A site that mixes helix with loop, and greasy side chains with charged ones, poses a problem of chemical matching: a binder must fit an uneven surface and make up for the water it strips from each polar group. Here the site belonged to a four-helix bundle copper-binding protein from Actinomycetes, and the binder was a nanobody.

The target sequence was: MQHIEMINENMRKAIEECMSCSALCEETISYCMDMPGTMMDAANLRLMMDCAAVTRTCADLMCRMSPFHGEMCAMCARVCGACAEMCEKMPSDAQLARLARACRSCLDSCNAMAGAAA

The starting nanobody was: EVQLVESGGGLVQPGGSLTLSCAASGSTFSDLTMAWYRQAPGKKRELVAGINEDDRADYMDSVKGRFTISRDNAKNSVYLQMNSLRAEDTAVYYCAAQELRDSRVTVYWGQGTLVTVSS

Predicted structure:
């Protein structure tokens, strides 16, 4: 059990970032419905919805120490990366910029968890 | 509370130029993301151009190459230089500011300035 505390600290950070990113995705979907001129076609909206779902699921699997958490973190990192890239196409929108930063932070933590599980 | 005052609207001929100004008060200006929106009669308000705190700008497709957004943090002001104006640019132009505070984005609006492009 020599890695339990180190994994718990890093995993705790990843859990918190995934939960925060999931909530921010939902807030940003709501924001985009109300703000004129935001690039919200169906594909972008779907990606935000996918990111919200994947980050929440990833946090749940990590909280339960699921043997599948490593694979889920790898998928979560890919989806967060795509979401961040979408948001970064409008650097002058403060809400999208905040989501991009949260997705990038979540991507980094999830990659660390996926690598540790491997 | 952020307050925004636009100026510089007016009547211009097609192909002409105009500079809009927006003065901000009530917050640390260098932390604000600034934008110009416009609303033509019978149309929804639309984003024209935005500029973040790092001077990175983006533009709607129809104004790229003709309009330039800029900011002067020393004067707490944002500007929209409008060149090669067309009749379809006729609208009320609104200054907007986005303030990120406690993980929330608040949007503040000016009262608008009218730009008319007509022969």
């Amino acid at each position: 059990m020599q890695h339990i505390e180190m994994i718990n600290e890093n995993m705790r950070k990843a859990i918190e970032e995934c939960m925060s990113c999931s909530a921010l995705c939902e807030e940003t979907i709501s924001y985009c419905m109300d703000m004129p001129g935001t690039m919200m076609d169906a594909a972008n909206l779907r990606l935000m919805m996918d990111c919200a779902a994947v980050t929440r699921t990833c946090a749940d699997l990590m909280c339960r120490m699921s043997p599948f958490h490593g694979e889920m973190c790898a998928m979560c990192a890919r989806v967060c990366g795509a979401c961040a890239e979408m948001c970064e196409k409008m650097p002058s929108d403060a809400q999208l910029a905040r989501l991009a930063r949260a997705c990038r932070s979540c991507l980094d933590s999830c990659n660390a968890m996926a690598g540790a599980a491997a | 509370e952020v307050q925004l005052v636009e100026s510089g609207g007016g009547l211009v001929q097609p192909g002409g130029s105009l500079t809009l100004s927006c003065a901000a008060s009530g917050s640390t200006f260098s932390d604000l993301t600034m934008a110009w929106y416009r609303q033509a009669p019978g149309k929804k308000r639309e984003l024209v151009a935005g500029i973040n705190e790092d001077d990175r700008a983006d533009y709607m497709d129809s104004v790229k190459g003709r309009f330039t957004i800029s900011r002067d943090n020393a004067k707490n002001s944002v500007y929209l230089q409008m060149n090669s104006l067309r009749a379809e640019d006729t609208a009320v132009y609104y200054c907007a500011a986005q303030e990120l505070r406690d993980s929330r984005v608040t949007v503040y609006w000016g009262q608008g300035t009218l730009v008319t492009v007509s022969s």

All structures came from modelling, and all effects on binding were computed from them rather than measured. Residue numbers run sequentially along each chain and follow no antibody scheme.

In the starting model, the binder's T33 in CDR1 and N52, R56 and D58 in CDR2 met a target loop at P91 and S92. CDR3 reached the target's helical residues Y31, A94, Q95 and R98. A second target loop, carrying M35 and P36, lay against the binder's Y37, V107 and W109. Each mutant was made from the running best and compared with it.

Changing L to D at position 100, in CDR3, gave a better predicted binder. The leucine had rested against the target's R98, whereas the aspartate formed salt bridges with both R98 and R101. Leucine can cover the hydrocarbon stem of an arginine but offers nothing to its charged tip, so the gain probably came from placing a carboxylate beside two positive groups a helical turn apart. This mutant became the running best.

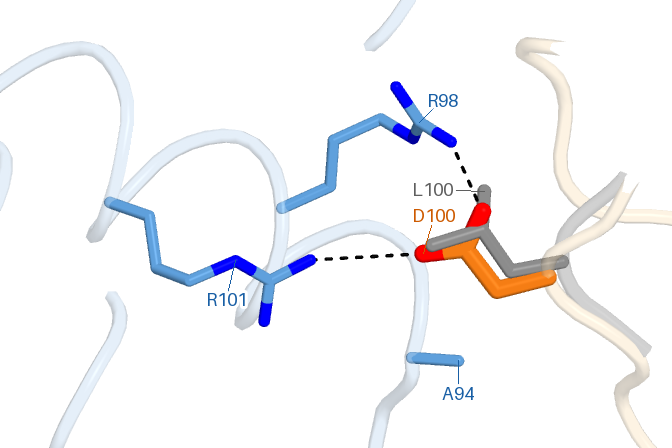
L to D at position 100, with the old side chain in gray, the new one in orange and the target's A94, R98 and R101 in blue. Throughout, dashed lines are the polar contacts of just the one model drawn; only those that persist from model to model count as bonds in the text.

With D to N at position 58, in CDR2, predicted binding stayed about the same, and the running best kept its aspartate. Both residues hydrogen-bonded to the backbone and side chain of the target's S92, which suggested that these bonds did not need a charge. The asparagine still lay against P91 but lost the packing on M90 and S92, while the binder's S103 gained a backbone hydrogen bond to the target's R98.

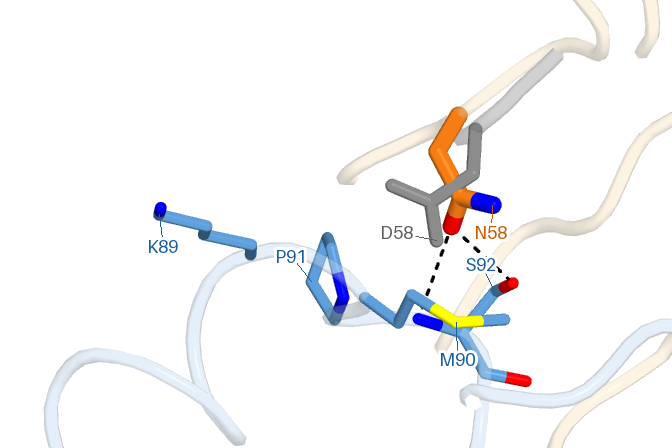
D to N at position 58, beside the target's K89, M90, P91 and S92.

The mutation of I to G at position 51, also in CDR2, produced a far poorer predicted binder. The isoleucine had only grazed the target's S92, yet the mutant could not be placed reliably on the target. So slight a contact did not explain the result. This position usually points into the nanobody's own core, and glycine may have left a cavity and loosened the support for CDR2.

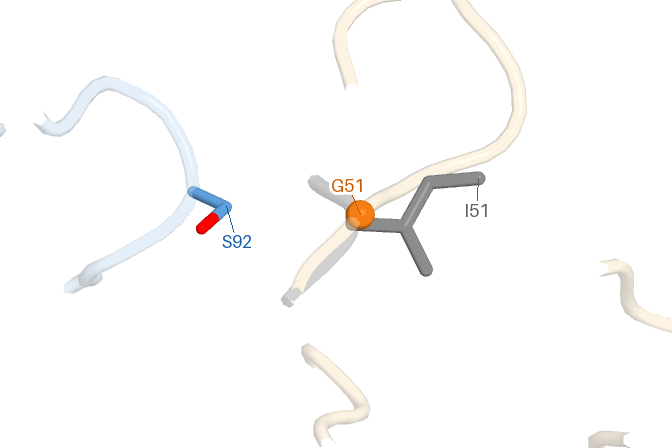
I to G at position 51, with the target's S92.

S to D at position 103, in CDR3, made neither a better nor a poorer predicted binder. The serine had scarcely reached the target's R98, while the aspartate made both a salt bridge and a backbone hydrogen bond with it. That arginine was already paired with the binder's D100, and a second carboxylate may have earned little more than it cost in lost hydration. The serine was retained.

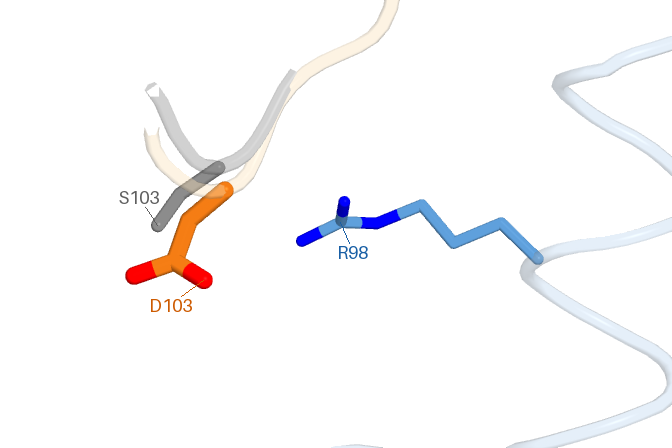
S to D at position 103, next to the target's R98.

A better predicted binder came from A to T at position 57, in CDR2. The alanine had no consistent contact with the target, and the threonine merely brushed the target's P91, so the contacts left the gain largely unexplained. Threonine branches at its beta carbon and favors an extended backbone, which may have steadied the neighboring binder residues R56 and D58. The mutation was carried forward along with D100.

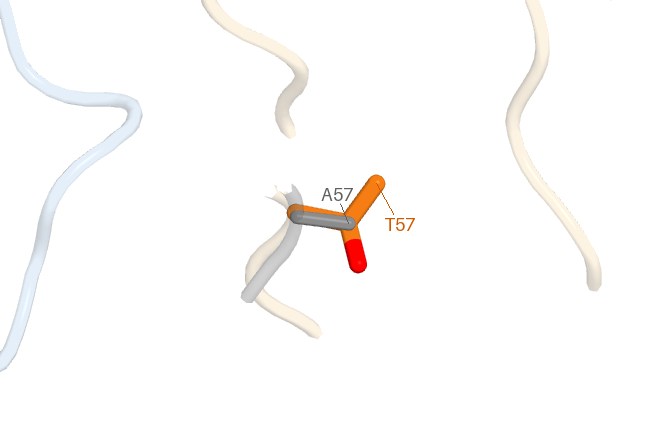
A to T at position 57, with no target residue near enough to be drawn.

In CDR1, T to F at position 33 yielded a better predicted binder. The threonine had lain against the target's S92 alone, but the phenylalanine spread across S92, D93, A94 and A97, where the loop runs into a helix. Small alanine side chains leave room for a broad ring to approach, and the wider packing was the likely source of the gain. F33 joined T57 and D100 in the running best.

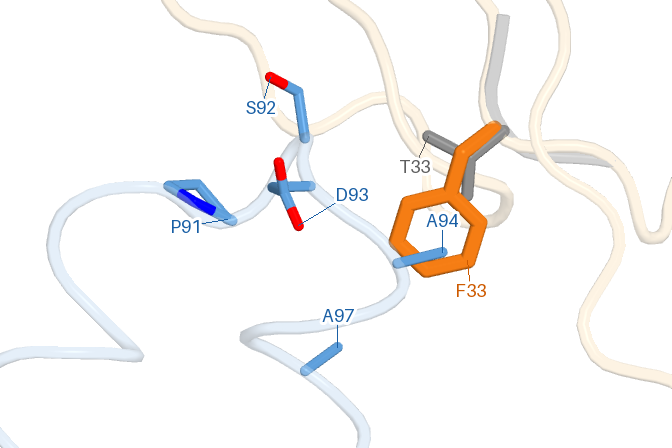
T to F at position 33, shown with the target's P91, S92, D93, A94 and A97.

The mutant with R to Q at position 104, in CDR3, was about as good a predicted binder as the running best and was not taken further. Arginine and glutamine each made only glancing contact with the target's R98. Removing a positive charge near another can relieve repulsion, but this pair was apparently too loosely associated for it to matter.

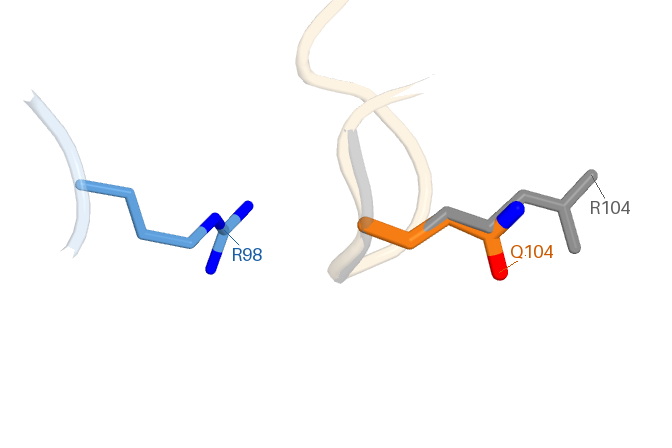
R to Q at position 104, near the target's R98.

I to R at position 51 made the nanobody a poorer predicted binder. Like the isoleucine, the arginine hardly met the target's S92, and the only new packing was elsewhere, between the binder's W109 and the target's P36. The interface thus offered no clear cause. A long, charged side chain may have fitted badly into a position that is normally buried within the nanobody.

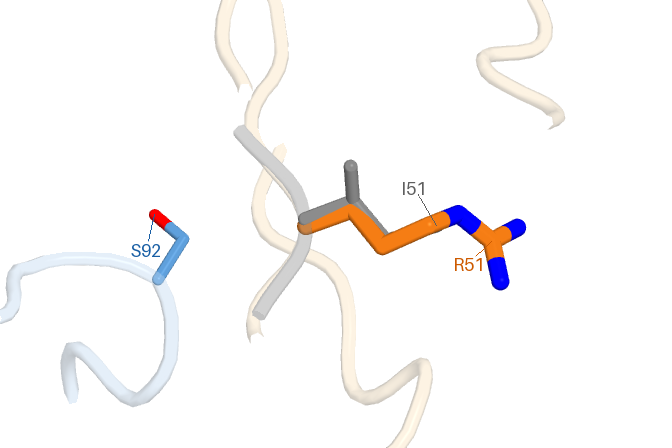
I to R at position 51, drawn with the target's S92.

When the mutation was F to L at position 33, the result was a poorer predicted binder. Leucine still covered the target's S92, D93 and A94 but fell short of A97, and the binder's D58 lost its packing against S92. The binder gained a backbone hydrogen bond from S103 to the target's R98 and a contact from W109 to P36, without making up the difference. Hydrophobic character alone seemed insufficient without the reach and flat face of the ring.

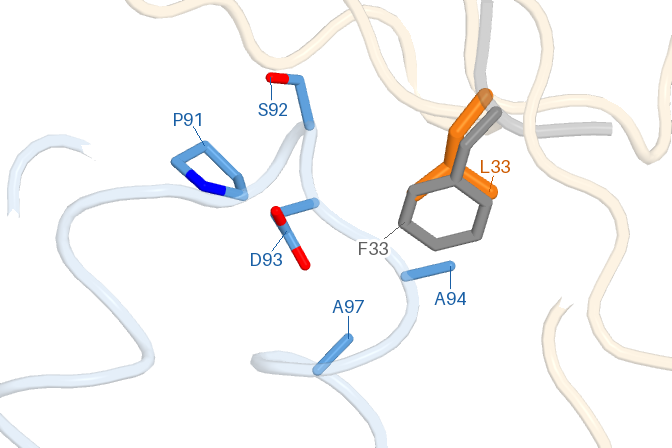
F to L at position 33, alongside the target's P91, S92, D93, A94 and A97.

A poorer predicted binder resulted from V to W at position 105, in CDR3. The valine had sat against the target's A94 and Q95, whereas the tryptophan left A94 and lay on E27, Y31 and Q95. Although the binder's L47 picked up the target's M90, Q98 lost its hydrogen bond to the target's A94 backbone and D100 lost its salt bridge with R98. The bulky indole probably found room by displacing its CDR3 neighbors.

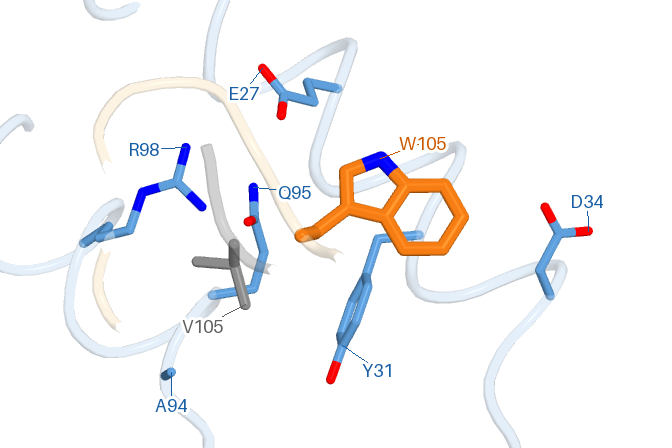
V to W at position 105, among the target's E27, Y31, D34, A94, Q95 and R98.

Mutating Q to L at position 98 of the binder, in CDR3, gave a poorer predicted binder. The glutamine had packed against the target's A94 and hydrogen-bonded to both the A94 backbone and Y31. Leucine made contact with the target's D93 and A94, and the binder's W109 gained P36, but a hydrocarbon side chain could replace neither hydrogen bond. Leaving those polar target groups without their partner was the likely cost.

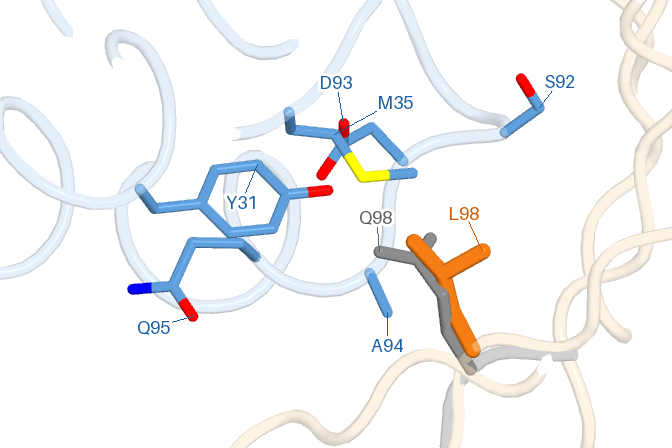
Q to L at binder position 98, with the target's Y31, M35, S92, D93, A94 and Q95.

The mutant carrying D to T at position 100 was a far poorer predicted binder. It gave up the carboxylate that had bridged the target's R98 and R101, and modelling found no trustworthy arrangement of the complex, so its new contacts could not be read. Threonine is neutral, short and branched, and presumably could neither balance the two arginines nor reach them well.

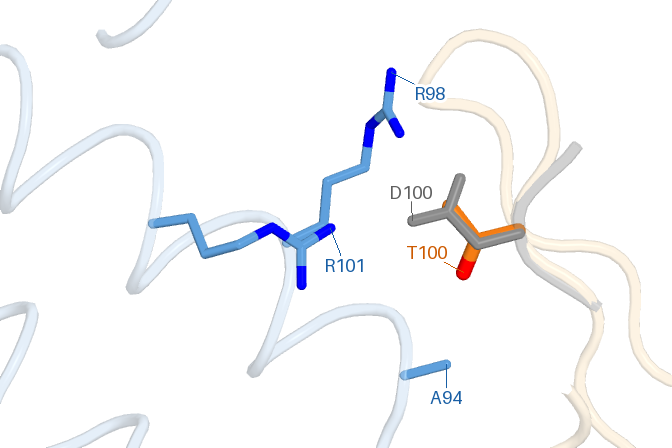
D to T at position 100, with the mutant laid onto the earlier design's pose beside the target's A94, R98 and R101.

D to Q at position 100 led to a poorer predicted binder. Both salt bridges disappeared, and the glutamine instead leaned on the target's R98 and hydrogen-bonded to R101, while the binder's S103 added a backbone hydrogen bond to R98. A neutral side chain could therefore touch both arginines and still fall short. Together with the leucine and threonine results, this pointed to the negative charge as the valuable feature.

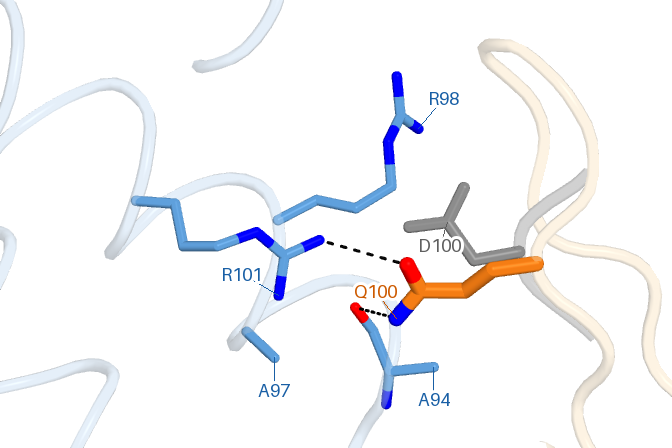
D to Q at position 100, facing the target's A94, A97, R98 and R101.

With V to F at position 105, the nanobody was a poorer predicted binder. As tryptophan had done, the phenylalanine kept the target's Q95 and traded A94 for E27 and Y31. The binder's Q98 again lost its hydrogen bond to the A94 backbone, and Y37 came away from the target's P36. Two aromatic residues had now disturbed the same bond, suggesting that this space suited a compact side chain.

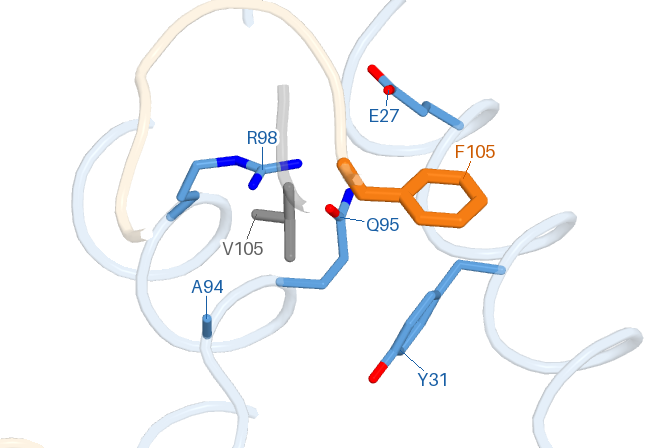
V to F at position 105, shown with the target's E27, Y31, A94, Q95 and R98.

R to S at position 104 left predicted binding essentially unchanged, so the arginine stayed. The serine skimmed the target's E27 and R98, much as the arginine had skimmed R98. With a long cation, a neutral amide and a small hydroxyl all faring alike, this side chain appeared to contribute little to the interface.

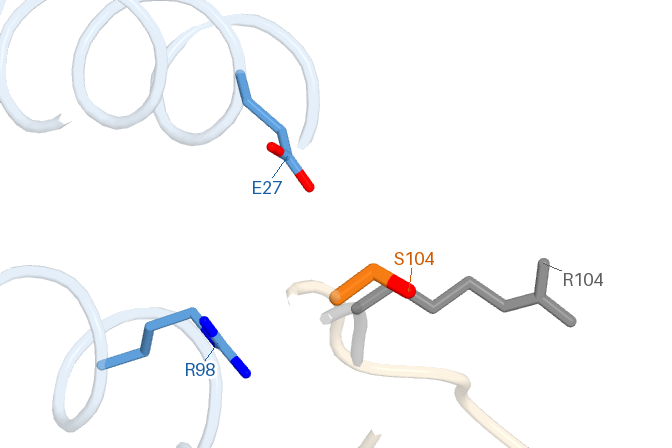
R to S at position 104, near the target's E27 and R98.

Changing F to P at position 33 gave a far poorer predicted binder. The ring's broad coverage of the target's S92, D93, A94 and A97 shrank to faint contact with S92 and A94, and the binder's D58 no longer packed against S92. Proline also restricts the backbone and lacks an amide hydrogen, so local distortion may have added to the loss of surface.

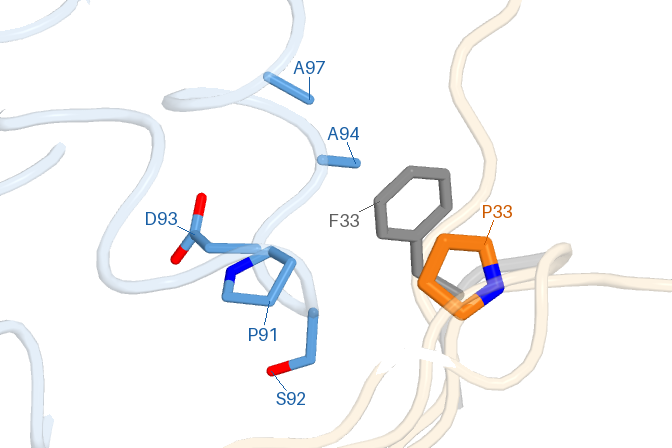
F to P at position 33, beside the target's P91, S92, D93, A94 and A97.

I to T at position 51 produced a comparable predicted binder, and the isoleucine was kept. Both residues made only marginal contact with the target's S92, though in the mutant the binder's N52 lost its packing against the target's P91. Threonine shares isoleucine's beta branch, which glycine and arginine lack, so the pattern fitted a structural role for a branched, uncharged side chain.

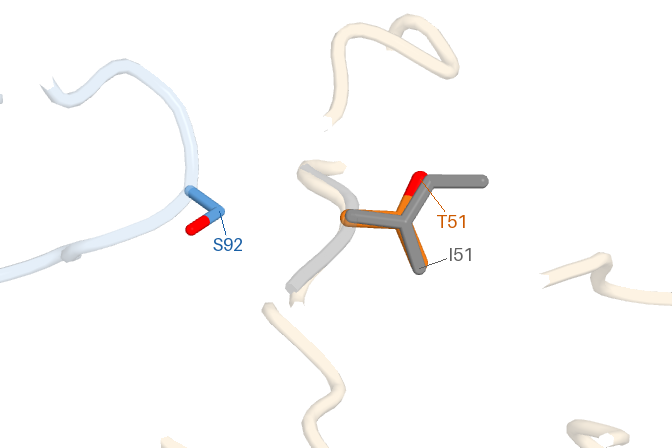
I to T at position 51, next to the target's S92.

The overall best design combined L to D at position 100, A to T at position 57 and T to F at position 33. It was a far better predicted binder than the starting nanobody, and its interface was modelled with confidence.

Its sequence was: EVQLVESGGGLVQPGGSLTLSCAASGSTFSDLFMAWYRQAPGKKRELVAGINEDDRTDYMDSVKGRFTISRDNAKNSVYLQMNSLRAEDTAVYYCAAQEDRDSRVTVYWGQGTLVTVSS

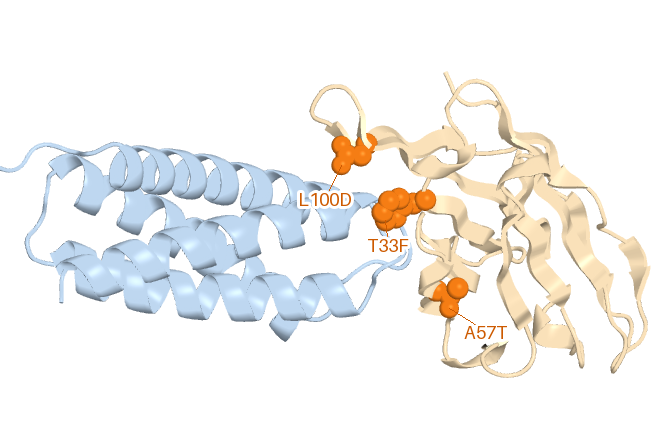
The whole final complex, with the target in pale blue, the binder in pale orange and the side chains that differ from the start as orange spheres.

Against this target, the predictions favored a negative charge at binder position 100, paired with the target's R98 and R101, and a broad aromatic ring at position 33, lying over the target's S92, D93, A94 and A97. They favored a hydrogen-bonding glutamine at position 98 for the target's Y31 and A94 backbone, with a compact valine at position 105 against A94 and Q95. At position 58, either aspartate or asparagine supplied the hydrogen bonds to the target's S92.

Behind those contacts, the predictions preferred threonine to alanine at position 57 and accepted isoleucine or threonine at position 51, probably as support for CDR2, whose N52 and R56 lay against the target's P91. The binder's Y37, R45, V107 and W109 covered the target's M35 and P36 in the final model, although no mutant tested their importance. Positions 103 and 104 were indifferent to the changes tried. The choices to avoid, according to the predictions, were a neutral residue at position 100, leucine or especially proline in place of the ring at 33, a nonpolar replacement at 98, a bulky aromatic at 105, and glycine or arginine at 51.